# Minibinder design against a phage protein

The target is a phage protein with this sequence: MKKNYRTAYNQLKKLGVTVYEDDDGFRISGEDNYPEVWADYYCEFGGTVLDDFGVNHKINDILEKQGLFAEWENTGVLGVAEL

The starting design is a 67-residue minibinder: NYLERMIEYAENTIEMKIKDAKEIKKEIKKSSGKEREELIDLLIKTIGSIIRLQILLIELLEEFKNQ

This is the structural model for those sequences.
Amino acid sequence: MKKNYRTAYNQLKKLGVTVYEDDDGFRISGEDNYPEVWADYYCEFGGTVLDDFGVNHKINDILEKQGLFAEWENTGVLGVAEL
Amino acid sequence: NYLERMIEYAENTIEMKIKDAKEIKKEIKKSSGKEREELIDLLIKTIGSIIRLQILLIELLEEFKNQ
């Protein structure tokens, strides 16, 4: 896993976000939304904490700082890619 | 280009959610009672999300045009 991915992974894990390491990077769970809403594909929980994609701004801030972004792979998983 | 990436991501996410909405509609036809009510609520939220992403896509395209 590249250094910028590792840094983001560690920061998200410390924040309490469920993350899954793979060979090239990591994925973020879209199903761990209680008590704090992290990634809500169906936008069920709403509020100003999520962007228009249903991703918590705290996640976006951590990823952007490392030149990364999240994108939905399916209804329960966010992939992580480079900008 | 960051803007081009966000436009593509918005487009792909909209397409994904439209497919999901079609599947939810099929499940509604097979359902009844409380299950049907829950599926209808999910469809409404999915459609709401699609609308917001389409608005975002318009805003991104306007910004791209003005670059």

All structures and outcomes described here are model predictions, and none comes from an experiment.

Step 1. The swaps I24->V, in the binder's first helix, and L53->Y, in its second, give a design that ranks far lower than the start. Beforehand, I24 only grazes target Y42, while L53 rests against target D52 and F53. The variant cannot be placed reliably on the target, so its contacts are unknown. A tyrosine ring may be too bulky for the leucine's space, but the two swaps are not tested separately. The starting design remains the template, the best design so far and the one the next step edits.

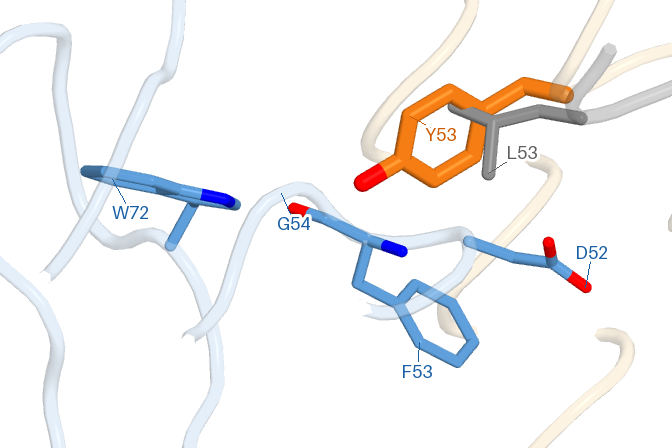
The L53->Y swap beside target D52, F53, G54 and W72, with the old side chain in gray, the new one in orange and the target's residues in blue. Throughout, dashed lines are the polar contacts of just the one model drawn; the discussion ignores those that don't recur across predictions.

Step 2. I44->S and K45->S, neighbours in the second helix, together make a better predicted binder. Position 44 has no lasting contact with the target as either residue, and S45 lies against target E44 as the lysine did. The changes appear elsewhere: binder S49 settles against target C43 and the backbone of binder K17 gains a hydrogen bond to target Y41, while binder Y9 loses its bond to the backbone of target A70. Smaller side chains may let the helix sit more snugly, though neither swap can be credited alone. Both enter the template.

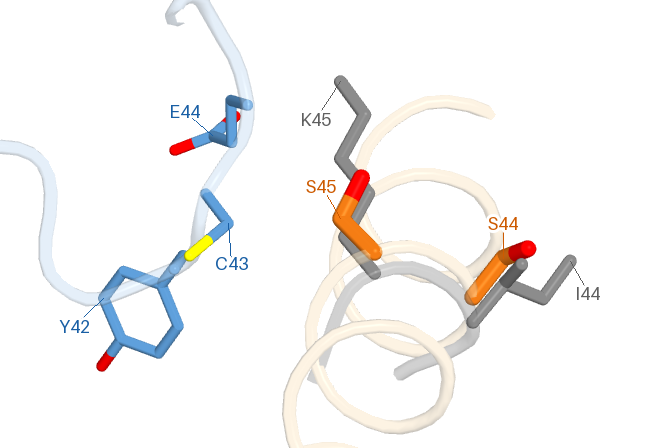
K45->S and I44->S, shown with target Y42, C43 and E44.

Step 3. With E38->D in the second helix, the design ranks about level with the template. Neither side chain makes a steady contact with the target. The swap keeps the negative charge and removes a single methylene group, a small change that the interface apparently does not feel. It is not kept.

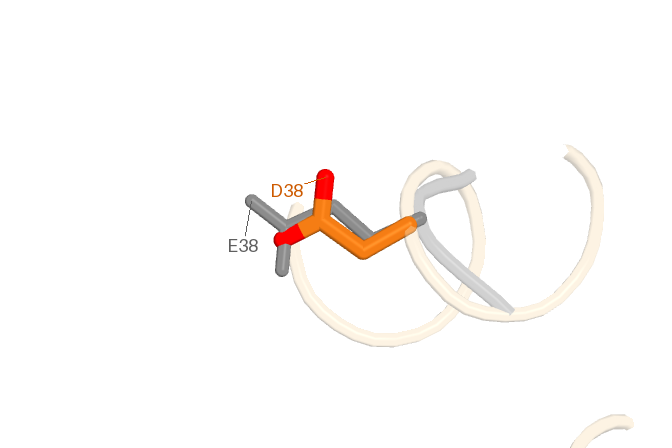
E38->D, with no target residue near enough to draw.

Step 4. T13->F, in the middle of the first helix, yields a far poorer predicted binder. The threonine touches target F53, whereas the phenylalanine reaches target Y41 and W72 as well. Its neighbours give something up, however: binder M16 leaves target N74, and the backbone of binder K17 loses its hydrogen bond to target Y41. The large ring probably wedges among the target's aromatic residues and disturbs the fit around it, so touching more residues is no gain here. The template keeps T13.

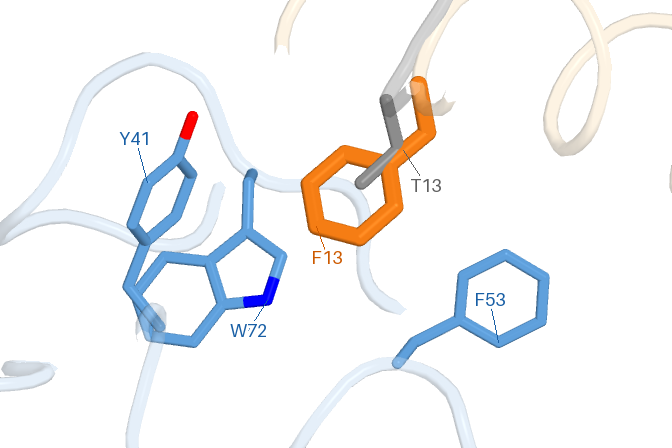
T13->F among target Y41, F53 and W72.

Step 5. T13->Y, at the same position, also ranks far lower than the template. Where threonine sat against target F53, the tyrosine variant has no dependable placement to inspect. Taken with step 4, this suggests that the site has room for a small side chain but not for an aromatic ring, with or without a hydroxyl. The swap is dropped.

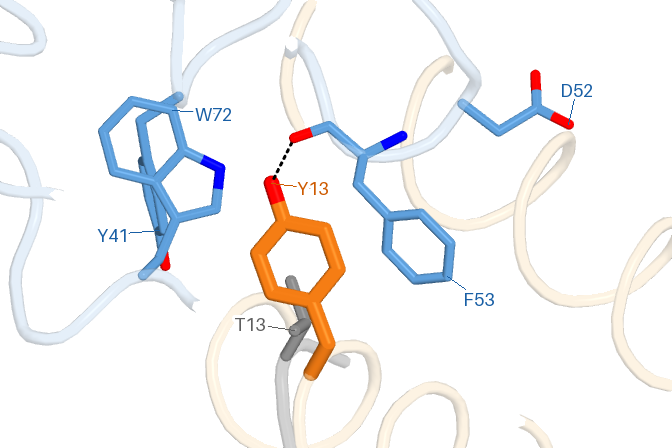
T13->Y with target Y41, D52, F53 and W72.

Step 6. F64->Y, near the end of the binder's second helix, leaves the ranking essentially unchanged. Neither ring stays in contact with the target, so the added hydroxyl has no evident partner there. The template retains F64.

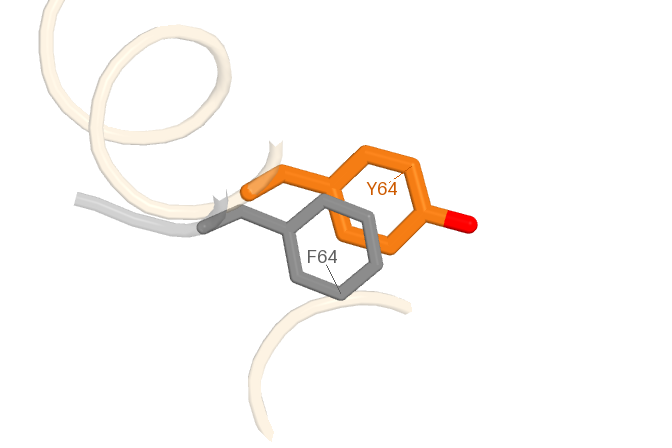
F64->Y, with no target residue within drawing range.

Step 7. The swap D20->T in the first helix ranks higher than the template. The aspartate lies against target Y41 and hydrogen bonds to it; the threonine does both and also meets target Y42. The backbone of binder M16 gains a hydrogen bond to target Y41, while binder Y9 loses one to the backbone of target W72. Threonine plausibly suits this pair of tyrosines because it offers a hydroxyl for bonding and a methyl group for packing, without holding a charge against the rings. T20 joins the template.

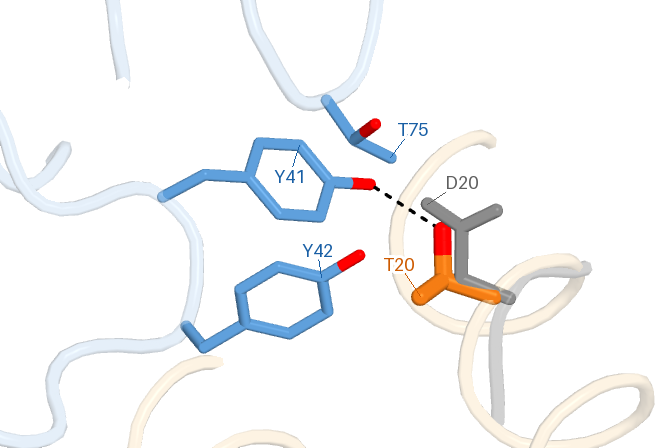
D20->T next to target Y41, Y42 and T75.

Step 8. Pairing T20->D in the first helix with S45->N in the second produces a poorer predicted binder. The restored aspartate keeps its hold on target Y41 but not on Y42, and the hydrogen bond from the backbone of binder M16 to target Y41 disappears. Binder position 45 shifts its contact from target E44 to C43. Undoing step 7 could account for the decline, which leaves the asparagine's own effect uncertain. Neither swap is carried forward.

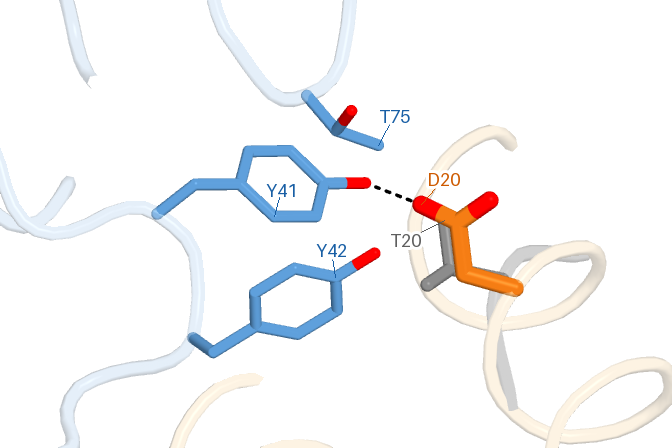
T20->D next to target Y41, Y42 and T75.

Step 9. K17->Y in the first helix and S49->H in the second send the design far lower in the ranking. In the template, K17 lies along target Y41 and hydrogen bonds to its backbone, and S49 fits against target C43. No trustworthy complex emerges for the variant. Both swaps bring rings up to the same target loop, so crowding is a reasonable guess, as is loss of the lysine's hydrogen bond, but either swap could be responsible. The template is unchanged.

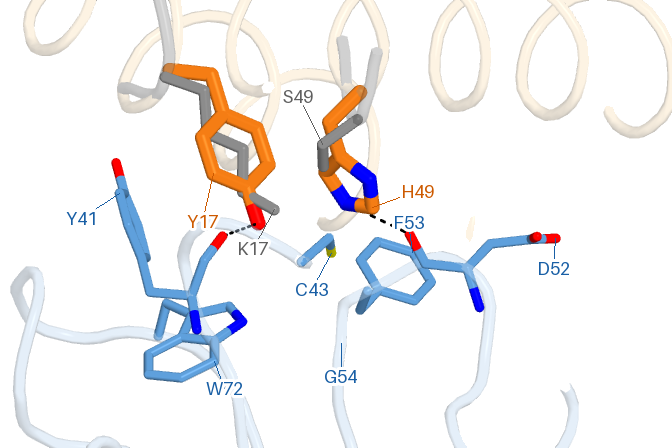
K17->Y and S49->H with target Y41, C43, D52, F53, G54 and W72.

Step 10. Y9->Q in the first helix, combined with L53->E in the second, gives a much poorer predicted binder. Binder Y9 had touched target F53 and E71, and binder L53 target D52 and F53; after the swaps, the binder's position is too uncertain to assign contacts. Both replace a partner of target F53 with something more polar, and the glutamate would also put a negative charge near target D52. Either could be costly, and their shares cannot be separated. Both are discarded.

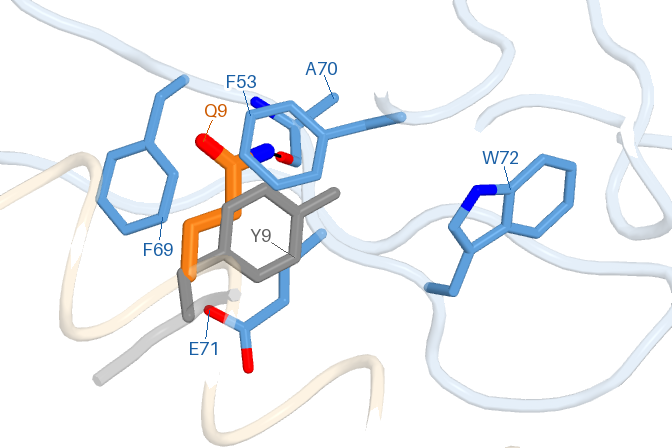
Y9->Q with target F53, F69, A70, E71 and W72.

Step 11. Y9->K, made alone in the first helix, results in a better predicted binder. The lysine keeps the tyrosine's contacts with target F53 and E71, adds target F69 and hydrogen bonds to the backbone of target A70. Nearby, binder M6 moves from target F53 to F69, and binder N12 gains a hydrogen bond to target E71. A flexible aliphatic chain may fit along this target strand more easily than a rigid ring. Attraction to target E71 is also possible, but this step does not isolate the charge. K9 becomes part of the template.

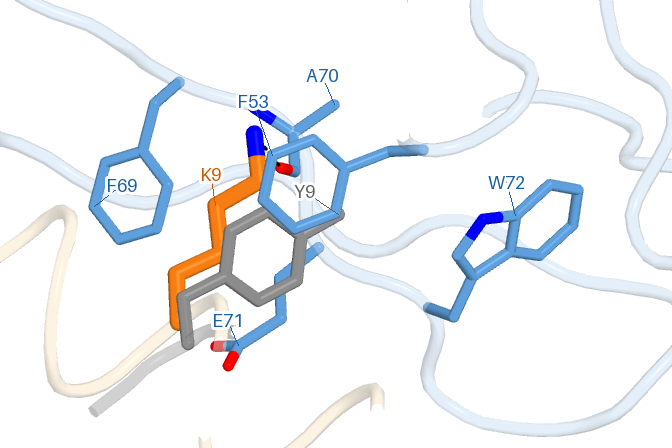
Y9->K with target F53, F69, A70, E71 and W72.

Step 12. After K9->E, the design ranks far lower than the new template. The lysine lay against target F53, F69 and E71 and bonded to the backbone of target A70, but the glutamate variant finds no convincing binding position. A likely reason is that a carboxylate is repelled by target E71 and is costly to bury beside aromatic rings. K9 stays.

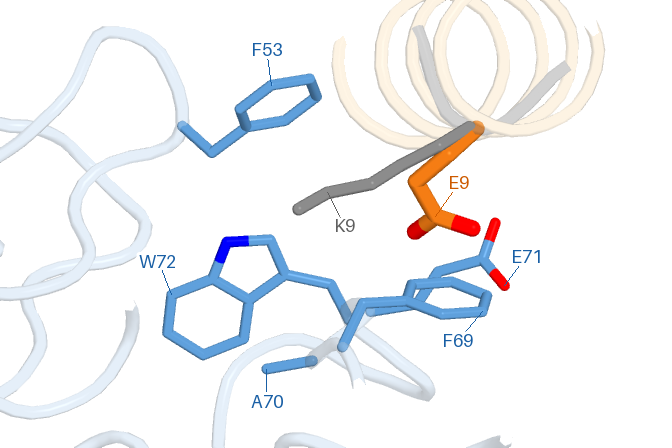
K9->E, laid onto the earlier design's pose, with target F53, F69, A70, E71 and W72.

Step 13. A10->M in the first helix makes for a poorer predicted binder. Methionine touches target F53 just as alanine does, but binder L56 is drawn from target F53 over to D52. The longer side chain seems to compete for space around the phenyl ring, leaving the leucine with a charged neighbour in place of a hydrophobic one. The template keeps A10.

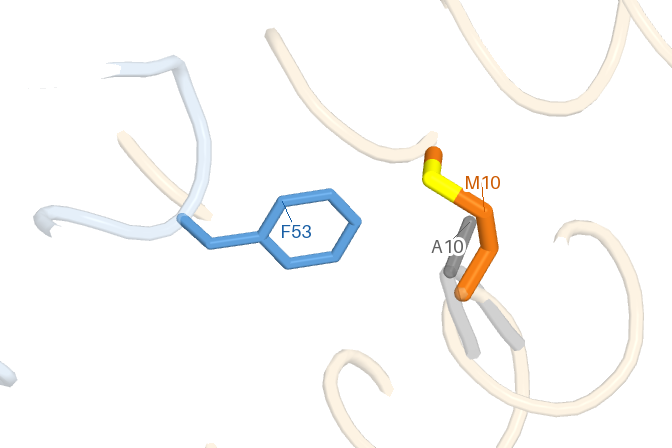
A10->M beside target F53.

Step 14. K9->L in the first helix ranks about the same as the template. Leucine reaches the same target residues, F53, F69 and E71, without the hydrogen bond to the backbone of target A70. Neither that bond nor the positive charge therefore appears essential, and the gain in step 11 more likely reflects how an aliphatic chain fits here. With no advantage from leucine, K9 remains.

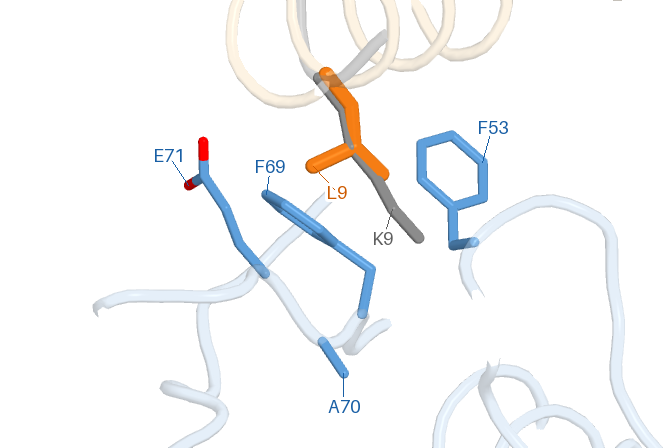
K9->L with target F53, F69, A70 and E71.

Step 15. A10->M in the first helix plus S45->G in the second is a far poorer predicted binder. As in step 13, M10 touches target F53 and binder L56 trades target F53 for D52. In the current template S45 only brushes target Y42, C43 and E44, and glycine brushes just the first two. The drop exceeds that for A10->M alone, which points to an added cost from glycine, at least in this pairing. So faint a contact explains little; glycine's tendency to destabilize helices may matter more. Neither swap is kept.

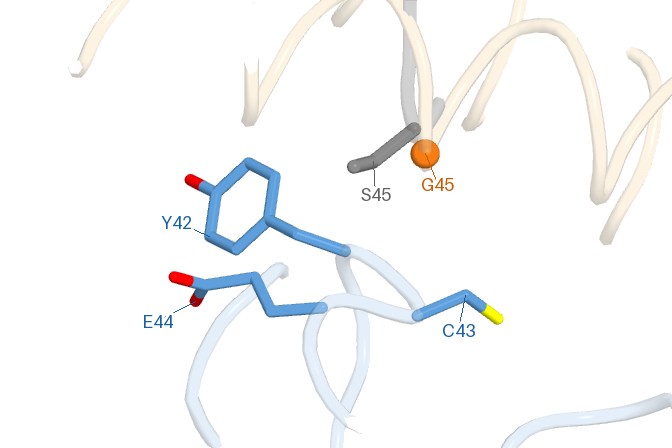
S45->G facing target Y42, C43 and E44.

Step 16. S45->A in the second helix ranks neither appreciably higher nor lower. The serine's glancing contacts with target Y42, C43 and E44 give way to firmer contact with target E44. The serine hydroxyl thus seems dispensable, at least when the replacement suits a helix as well as alanine does. The template continues with S45.

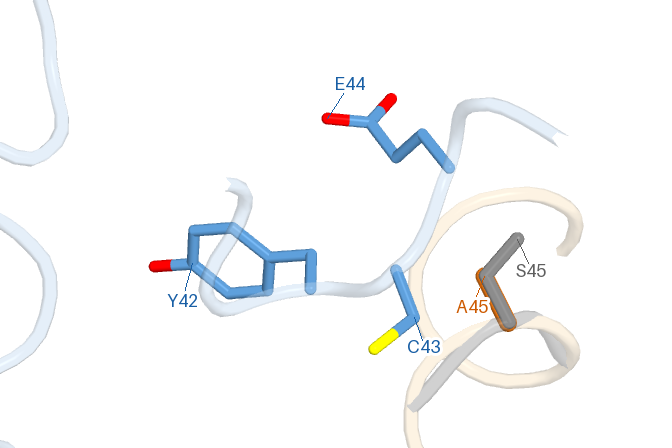
S45->A facing target Y42, C43 and E44.

Step 17. With N12->V in the first helix, the design is a comparable predicted binder. The asparagine hydrogen bonds to target E71, whereas valine cannot and only skims that residue. The bond seems to contribute little overall, perhaps because water can satisfy the glutamate equally well. N12 is retained.

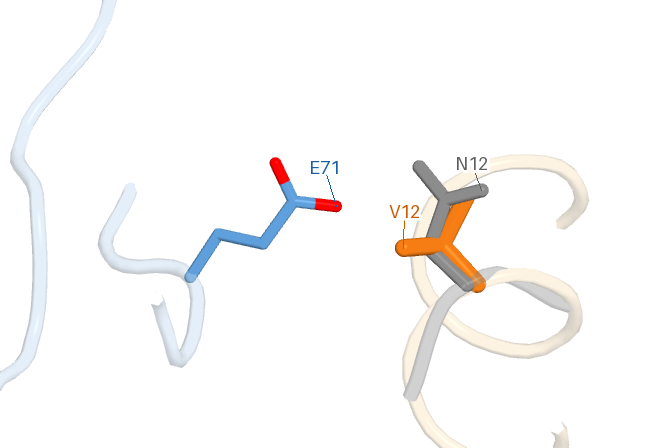
N12->V beside target E71.

Step 18. S45->Y in the second helix ranks on a par with the template. Like alanine, the tyrosine rests against target E44, replacing the serine's light touch on target Y42, C43 and E44. That side chains so different in size fare alike suggests an open edge of the interface, in contrast to binder position 13. The swap is not adopted.

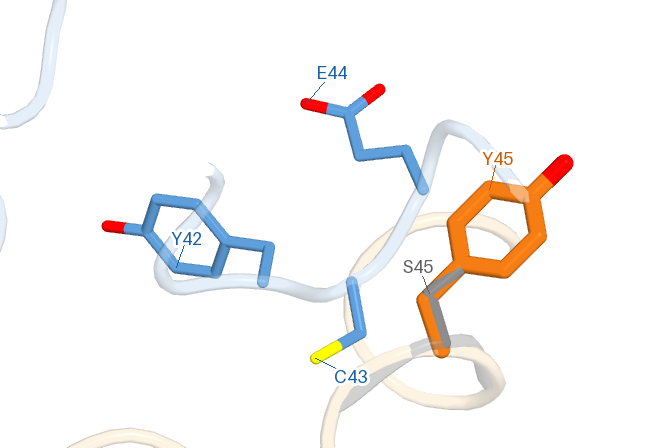
S45->Y facing target Y42, C43 and E44.

Step 19. R52->H in the second helix makes no real difference to the ranking. The arginine has only marginal contact with target C43 and D52, and the histidine has none that persists. Although arginine and aspartate could pair by charge, this interface does not appear to rely on it. The template keeps R52.

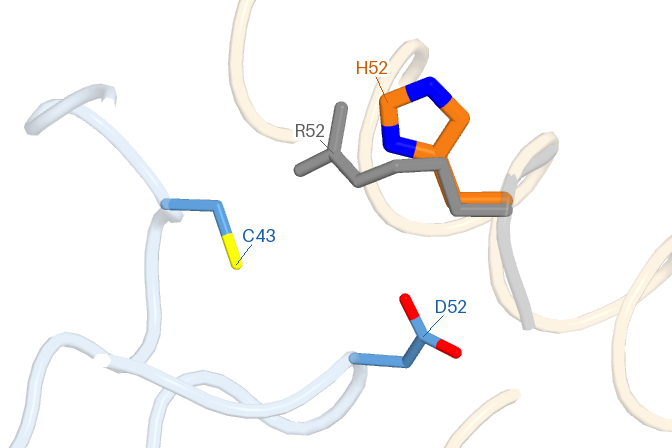
R52->H near target C43 and D52.

The best design overall is the template from step 11, which carries Y9->K, D20->T, I44->S and K45->S. It ranks far higher than the starting design, and its interface is predicted with confidence.

Final sequence: NYLERMIEKAENTIEMKIKTAKEIKKEIKKSSGKEREELIDLLSSTIGSIIRLQILLIELLEEFKNQ

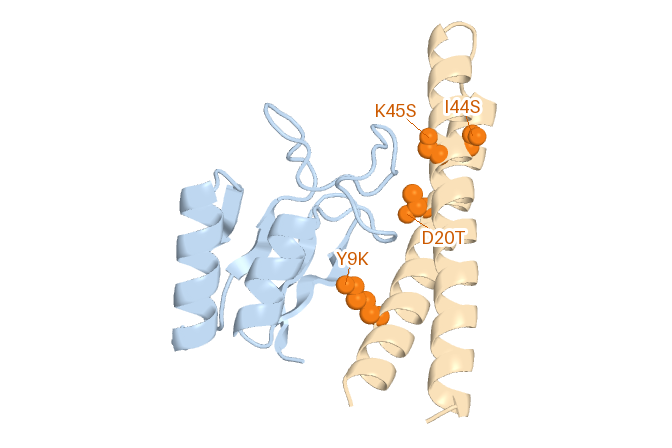
The whole final complex, with the target in pale blue, the binder in pale orange and the side chains that differ from the start as orange spheres.

The predictions favor a binder that fits closely around the target's aromatic residues without crowding them. Target F53 is enclosed by binder K9, A10, T13, L53 and L56. Target Y41 and Y42 are covered by binder M16, K17, T20, I24 and L42, with M16 also reaching target W72, E73 and N74. At the start of the first helix, binder Y2 and R5 meet target L83, and binder M6 meets target F69. Several of these positions are never varied, so their importance is inferred from contacts alone.

On the binder, position 9 does best with an aliphatic chain, lysine or leucine. Positions 10 and 13 favor their small alanine and threonine, and position 20 favors threonine, which can both hydrogen bond and pack, over aspartate. Serines at 44 and 45 help as a pair, although 45 also accepts alanine or tyrosine. Keeping K17, I24, S49 and L53 is the cautious choice, since they are changed only in double swaps that rank far lower. The swaps tried at 12, 38, 52 and 64 matter little. The predictions disfavor a negative charge at 9, methionine at 10, aromatic rings at 13 and probably glycine at 45.